# Fitting a nanobody to a helical face of FabG

The chemical problem at this site was to cover a nonpolar helical surface while accommodating the charged side chains around it. The target was FabG, a 3-oxoacyl-(acyl-carrier-protein) reductase from Botryosphaeriaceae, whose helices and neighboring loops presented alanine, leucine, methionine and phenylalanine among arginines, lysines and aspartates. All structures and binding effects described here were computed by a model, so experiments might show something different.

Target sequence: MSFARLAGKTAVVTGSSTGIGQAVAFALHTEGAQVVCADLEERRQGSDDTEVPTHEQINKAGGKAIFVQTDVTRADSVKRLVKEAVSHFGRIDIFINNAGVTGQDGSIMLSNEAWDRNFAINARGTSLGCKYAGAQMKKQDQLPSMDRGWIINIAGVQTGSTGESPSKHSLVTDMTQTIAQELRDHDIHVNAITPGYTKMSMPENGLETEEALAAIAKLPEDVAKMVVQLATEESGWMAGNSVSVDSGNATF

Starting nanobody (VHH): EVQLQASGGGLVQAGGSLRLSCAASGRTFSDDITAWFRQAPGKEREFVTAIISILGIKSYTDSVKGRFTISRDNAKNTVYLEMNSLKPEDTAVYYCATFVEPDDEGSGTGGIEEYWGQGTQVTVSS

Residues were numbered sequentially along each chain, without an antibody scheme. At the start, the binder's CDR2 lay against target Ser127, Lys131 and Met175, while CDR1 and CDR3 converged on target Arg124. Each step altered the parent sequence, meaning the best design up to that point.

## Step 1: Ile52→Phe/Ile54→Glu

Ile52→Phe/Ile54→Glu gave a far poorer predicted binder and was dropped. In the parent's CDR2, Ile52 rested on target Met175, and Ile54 lay against target Arg124, Ser127, Leu128 and Lys131. The variant could not be placed reliably. The ring may have been too bulky, or glutamate may have been costly to bury despite the positive charges nearby, but the two effects were not separated.

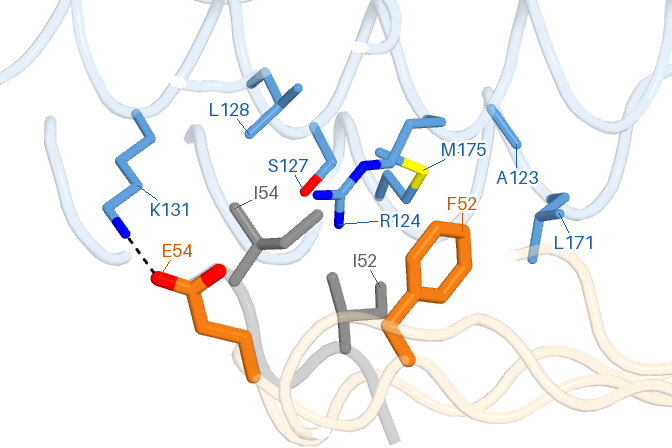
Ile52→Phe/Ile54→Glu, with old side chains in gray, new ones in orange, and target residues including Leu128, Lys131 and Met175 in blue. Each close-up shows one of several predicted models, with close polar atoms joined by dashes; the discussion ignores those that don't recur across predictions.

## Step 2: Ile33→Phe

The calculation disfavored Ile33→Phe, so the parent sequence stayed. This CDR1 isoleucine had touched target Ala123 and Arg124, whereas phenylalanine kept Ala123 and reached Phe119 and Leu171. Binder Ile54 also lost its contact with target Arg124 and its backbone hydrogen bond to Lys131. New hydrogen bonds formed to target Asp174, but apparently did not repay the cost of accommodating the ring.

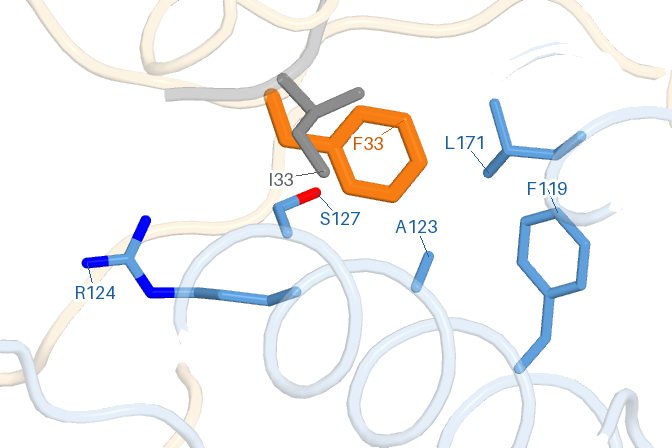
Ile33→Phe beside target Phe119, Ala123, Arg124 and Leu171.

## Step 3: Ile52→Leu

With Ile52→Leu alone, the design was expected to be a much weaker binder, and isoleucine was retained. The original CDR2 side chain had contacted target Met175, but the variant had no dependable bound arrangement. Since leucine matches isoleucine in size and nonpolar character, shape was the likely issue: this position seemed to need a side chain that branched next to the backbone, at the β-carbon.

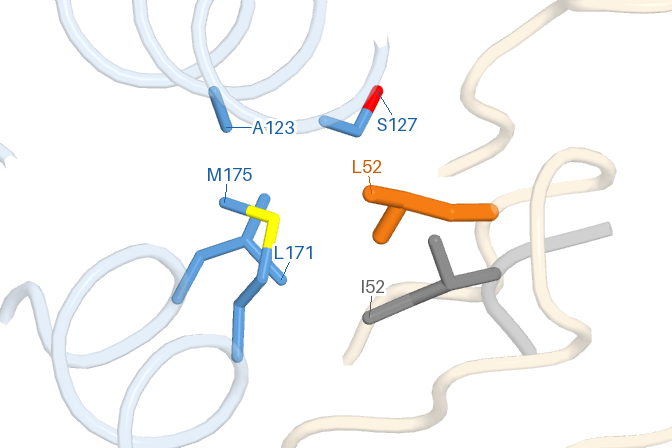
Ile52→Leu near target Ser127, Leu171 and Met175.

## Step 4: Asp31→Trp/Glu114→Tyr

Asp31→Trp/Glu114→Tyr made a poorer predicted binder and was set aside. In CDR1, Asp31 had formed a backbone hydrogen bond to target Arg124, while tryptophan found no lasting partner. In CDR3, Tyr114 extended the glutamate's contact with target Asp116 to Arg117 and Ala120. Binder Asp32 gained a salt bridge to Arg124, but Ile52 and Ile54 each lost some of their original packing, which may have outweighed the gains.

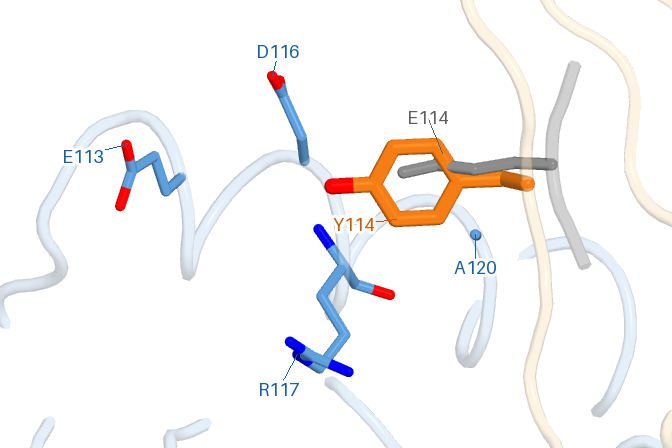
Glu114→Tyr alongside target Asp116, Arg117 and Ala120.

## Step 5: Ile52→Val/Ile54→Arg/Leu55→Thr/Phe99→Leu

Ile52→Val/Ile54→Arg/Leu55→Thr/Phe99→Leu was strongly disfavored by the calculation and discarded. The parent's three CDR2 residues had covered target Leu128, Lys131, Met175 and Ile179, and Phe99 in CDR3 had covered Phe119, Ala120 and Ala123. No credible complex emerged for the variant. An arginine between target Arg124 and Lys131 could have been repelled, and the smaller residues offered less nonpolar surface, but no single change could be blamed.

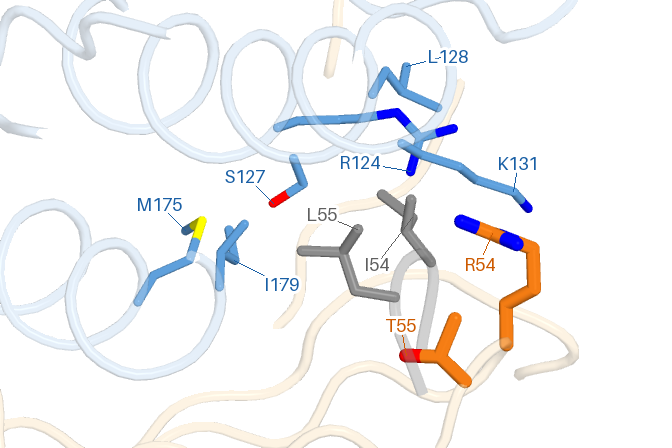
Ile54→Arg/Leu55→Thr laid onto the earlier design's pose, near target Arg124, Lys131 and Met175.

## Step 6: Leu55→Phe/Ile112→Val

Predicted binding was essentially unchanged by Leu55→Phe/Ile112→Val, and the pair was not adopted. In CDR2, Phe55 exchanged target Ser127 and Met175 for Cys130 and Glu182. In CDR3, the shorter Val112 kept target Thr73, Ala120 and Ile121 but no longer reached Arg124. The nanobody shifted, gaining a salt bridge from its Asp31 to target Lys131 while losing framework packing on Phe119 and Leu171, in what seemed an even trade.

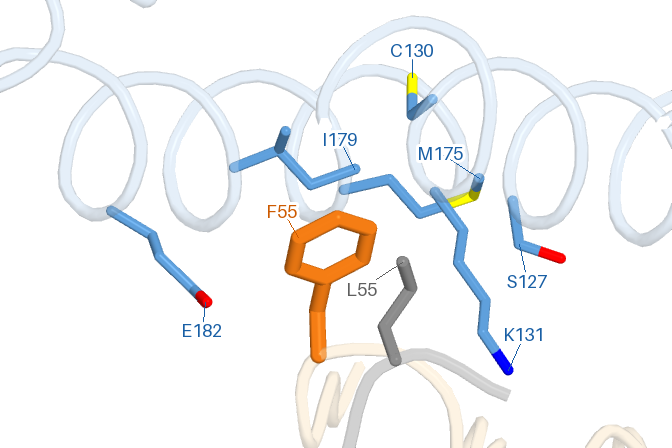
Leu55→Phe among target Cys130, Lys131, Ile179 and Glu182.

## Step 7: Ile54→Val/Phe99→Ser/Gly111→Asp/Ile112→His

Ile54→Val/Phe99→Ser/Gly111→Asp/Ile112→His produced a much poorer predicted binder, leaving the parent sequence in place. Binder Ile54, Phe99 and Ile112 had all lain along the helix carrying target Arg124, and the Gly111 backbone had bonded to target Thr73. The variant's position was too uncertain to assign contacts. Loss of hydrophobic cover was one plausible cause, and an added negative charge near target Asp71 was another.

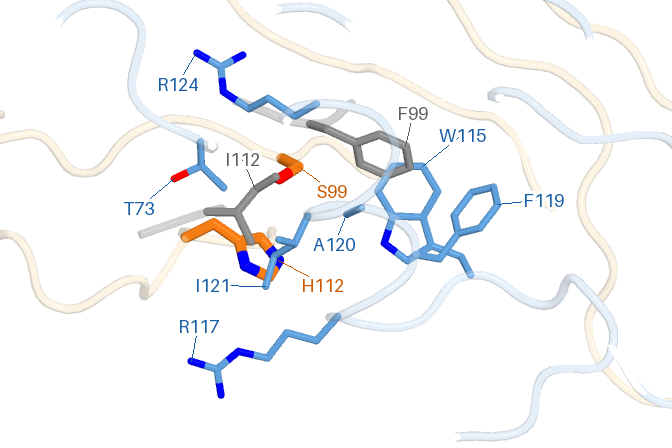
Phe99→Ser/Ile112→His with target Thr73, Phe119, Ala120 and Ile121.

## Step 8: Ile33→Met/Ile57→Thr/Glu101→Asp/Ile112→Val

The design carrying Ile33→Met/Ile57→Thr/Glu101→Asp/Ile112→Val was expected to be a far weaker binder and was dropped. Binder Ile57 had touched target Thr178, while Ile33, Glu101 and Ile112 had surrounded target Arg124, the glutamate forming a salt bridge. Reshaping or shortening all three neighbors may have undone that enclosure, although no trustworthy structure was available to show it.

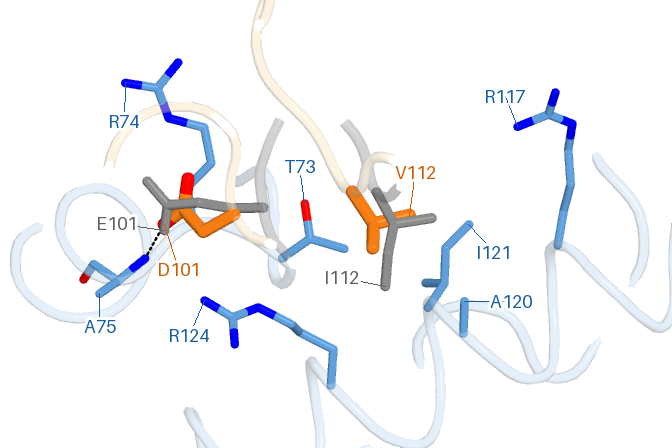
Glu101→Asp/Ile112→Val around target Thr73, Ala75, Ile121 and Arg124.

## Step 9: Ile54→Leu/Ile57→Pro/Phe99→Trp/Gly111→Ser

The calculation heavily disfavored Ile54→Leu/Ile57→Pro/Phe99→Trp/Gly111→Ser, and the parent sequence stood. The original residues had met target Leu128, Thr178, Phe119 and Thr73, respectively, among others, but the variant found no convincing placement. Proline could have distorted CDR2, or leucine and tryptophan could have fitted the helix poorly. The contacts did not identify the cause.

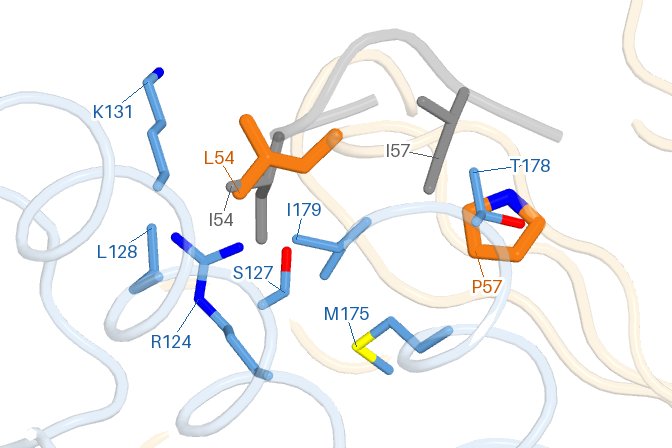
Ile54→Leu/Ile57→Pro beside target Leu128, Lys131, Met175 and Thr178.

## Step 10: Glu101→Lys

Glu101→Lys yielded a far poorer predicted binder and was not kept. This CDR3 glutamate had formed a salt bridge with target Arg124 and a hydrogen bond to the backbone of Ala75. With lysine, no reliable complex was obtained. A lysine side chain would repel the arginine and could not accept that hydrogen bond, so this isolated change suggested that the carboxylate was an important anchor.

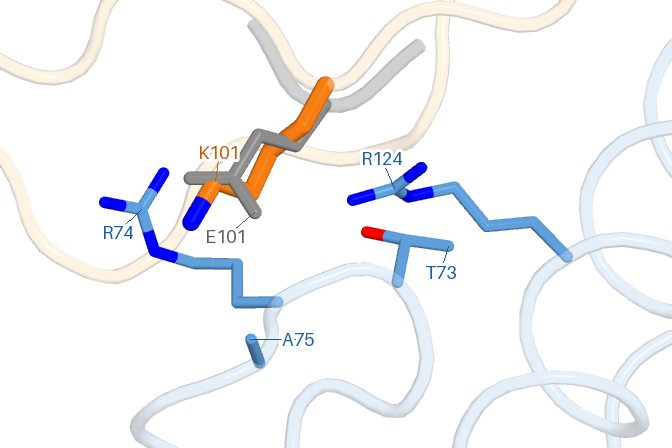
Glu101→Lys laid onto the earlier design's pose, near target Arg74, Ala75 and Arg124.

## Step 11: Pro102→Ala/Gly111→Ser

Pro102→Ala/Gly111→Ser gave a better predicted binder, which became the parent sequence. In CDR3, Pro102 had only grazed target Arg74, whereas alanine made a backbone hydrogen bond to it. Gly111 had bonded to target Thr73; serine bonded to Asp71 through both backbone and side chain, and leaned on Arg74.

Binder Glu101 also gained a salt bridge to Arg74, though it lost packing on target Arg124 and approached the like-charged Asp76. Better polar pairing with this target loop probably explained the gain, but neither change was tested alone.

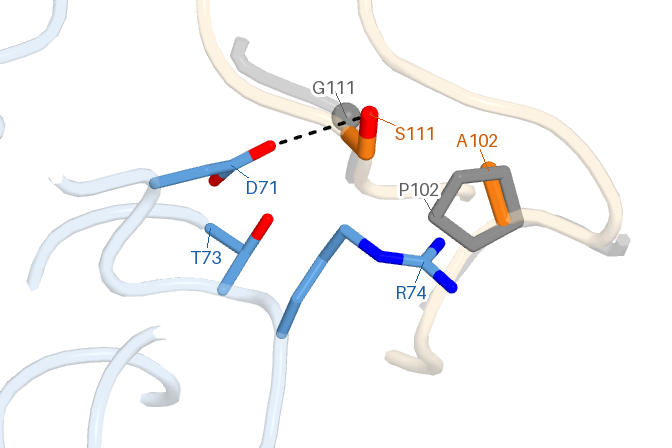
Pro102→Ala/Gly111→Ser against target Asp71, Thr73 and Arg74.

## Step 12: Ile33→Phe/Phe99→Ala

Ile33→Phe/Phe99→Ala was sharply disfavored by the calculation and discarded. Binder Ile33 had contacted target Ala123 and Arg124, and Phe99 had covered Phe119 and Ala120. The variant lacked a well-defined binding mode. Although Phe33 had reached target Phe119 in step 2, a ring supplied from CDR1 apparently could not replace the one removed from CDR3.

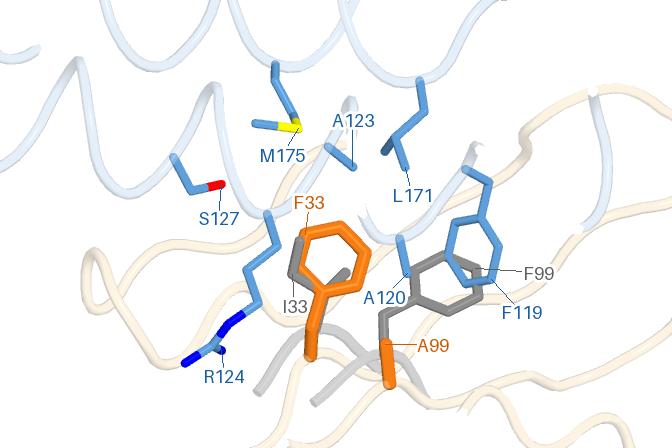
Ile33→Phe/Phe99→Ala near target Phe119, Ala120, Ala123 and Arg124.

## Step 13: Gly110→Pro

After Gly110→Pro, the design was expected to be a stronger binder, and the change was carried forward. Proline preserved this CDR3 position's backbone hydrogen bond to target Arg117 and added packing against Leu40 and Ile121. Its ring probably covered a nonpolar patch that glycine had left open, and may also have reduced the cost of ordering the loop.

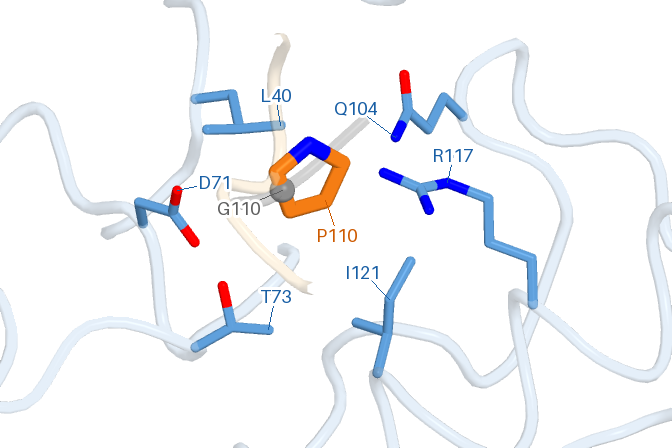
Gly110→Pro beside target Leu40, Arg117 and Ile121.

## Step 14: Ile57→Thr/Phe99→Tyr

The calculation had no clear preference between Ile57→Thr/Phe99→Tyr and the parent sequence, which was retained. Binder Ile57 had rested on target Met175 and Thr178; threonine touched Asp174 and Met175 and hydrogen-bonded to Thr178. Tyr99 covered target Phe119 and Ala120 just as phenylalanine had. Binder Leu55 lost contact with target Lys131 and Ile179, perhaps offsetting the new polar interactions.

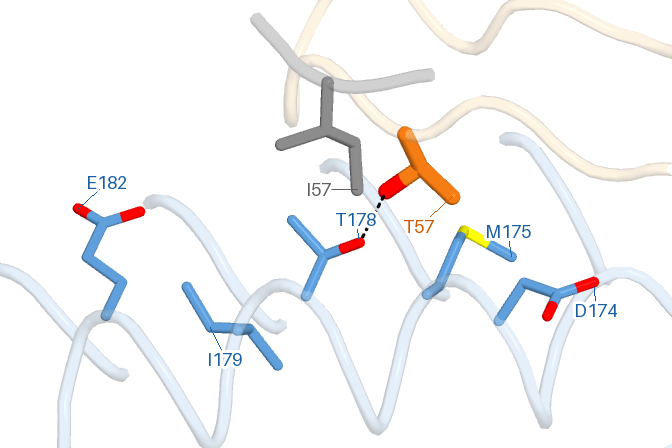
Ile57→Thr with target Asp174, Met175 and Thr178.

## Step 15: Ile52→Val/Ile57→Thr/Glu105→Pro/Gly108→Thr

Ile52→Val/Ile57→Thr/Glu105→Pro/Gly108→Thr was favored by the calculation, and all four changes entered the parent sequence. Val52, β-branched like isoleucine, kept the contacts with target Leu171 and Met175, and Thr57 again bonded to Thr178. In CDR3, Pro105 gave up the glutamate's salt bridge with target Arg74 but still lay against it. Thr108 hydrogen-bonded to target Arg117, where glycine had made no consistent contact.

Because the same Thr57 contacts had accompanied no net gain in step 14, the new Arg117 bond and a stiffer CDR3 were plausible contributors, though neither was isolated.

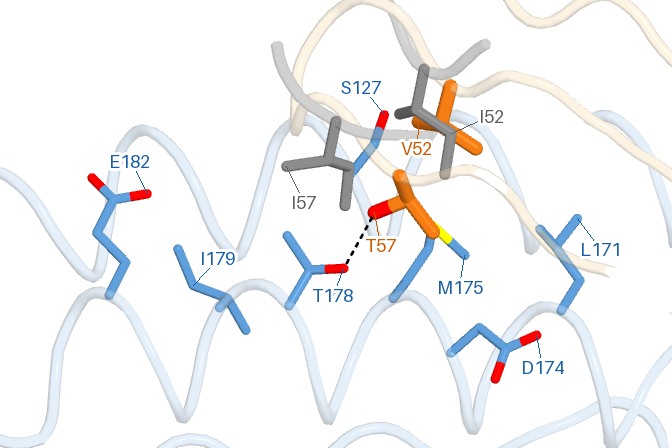
Ile52→Val/Ile57→Thr near target Leu171, Asp174, Met175 and Thr178.

## Step 16: Leu55→Gln/Ser59→Tyr/Glu101→Ser/Glu114→Asp

Leu55→Gln/Ser59→Tyr/Glu101→Ser/Glu114→Asp resulted in a much poorer predicted binder and was dropped. In the parent, Leu55 touched target Ser127, Cys130 and Met175, and Ser59 bonded to Asp174. Glu101 formed salt bridges with target Arg74 and Arg124, as Glu114 did with Arg117. The variant could not be positioned with any certainty. Removing the Glu101 carboxylate was a likely contributor, given step 10, but the other changes may also have mattered.

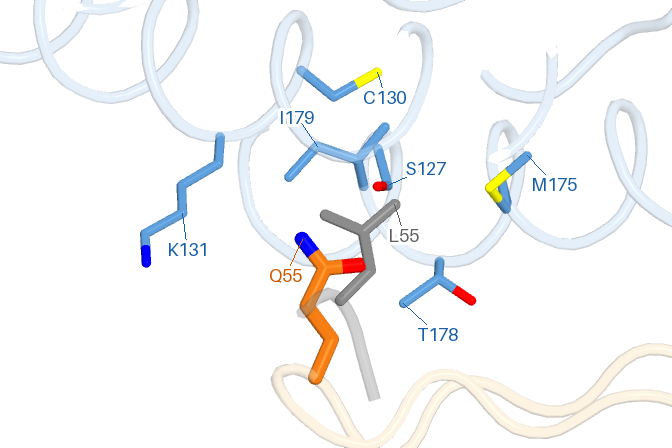
Leu55→Gln laid onto the earlier design's pose, among target Ser127, Cys130 and Met175.

## The final design and its changes

The best design came from step 15 and carried Ile52→Val/Ile57→Thr/Pro102→Ala/Glu105→Pro/Gly108→Thr/Gly110→Pro/Gly111→Ser. It was a far better predicted binder than the starting nanobody, and its interface was modelled with confidence.

Final sequence: EVQLQASGGGLVQAGGSLRLSCAASGRTFSDDITAWFRQAPGKEREFVTAIVSILGTKSYTDSVKGRFTISRDNAKNTVYLEMNSLKPEDTAVYYCATFVEADDPGSTTPSIEEYWGQGTQVTVSS

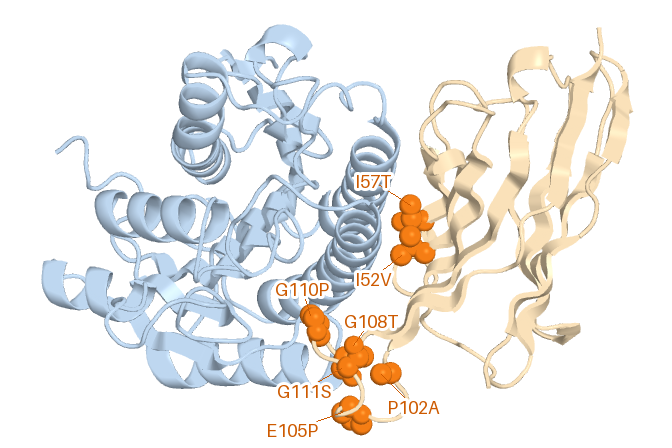
The whole final complex, with the target in pale blue, the binder in pale orange and side chains that differ from the start as orange spheres.

## What this target wanted from a binder

Over the target helices, the predictions favored closely fitted nonpolar side chains. Binder Ile33 suited target Ala123 and Arg124, and isoleucine or valine at position 52 suited Leu171 and Met175. Phenylalanine at binder position 99 covered target Phe119 and Ala120, with tyrosine apparently tolerated. Every improved design also kept Ile54, Leu55 and Ile112, although these were only ever changed in combinations.

Around that core, the predictions favored matching the target's polar groups. Binder Glu101 paired with target Arg74 and Arg124, and Glu114 with Arg117. Small hydroxyl-bearing residues at binder positions 57, 59, 108 and 111 met target Thr178, Asp174, Arg117 and Asp71, respectively. Every gain included replacing a CDR3 glycine, with Pro110 against target Leu40 and Ile121 the only benefit shown in isolation.

The changes most clearly disfavored were leucine at binder position 52, lysine at 101 and, less severely, phenylalanine at 33. Combinations that put a charge at 54 or removed the aromatic ring at 99 also fared very poorly. Overall, the predictions favored preserving the shape of the core and its acidic anchor while adding contacts from CDR3.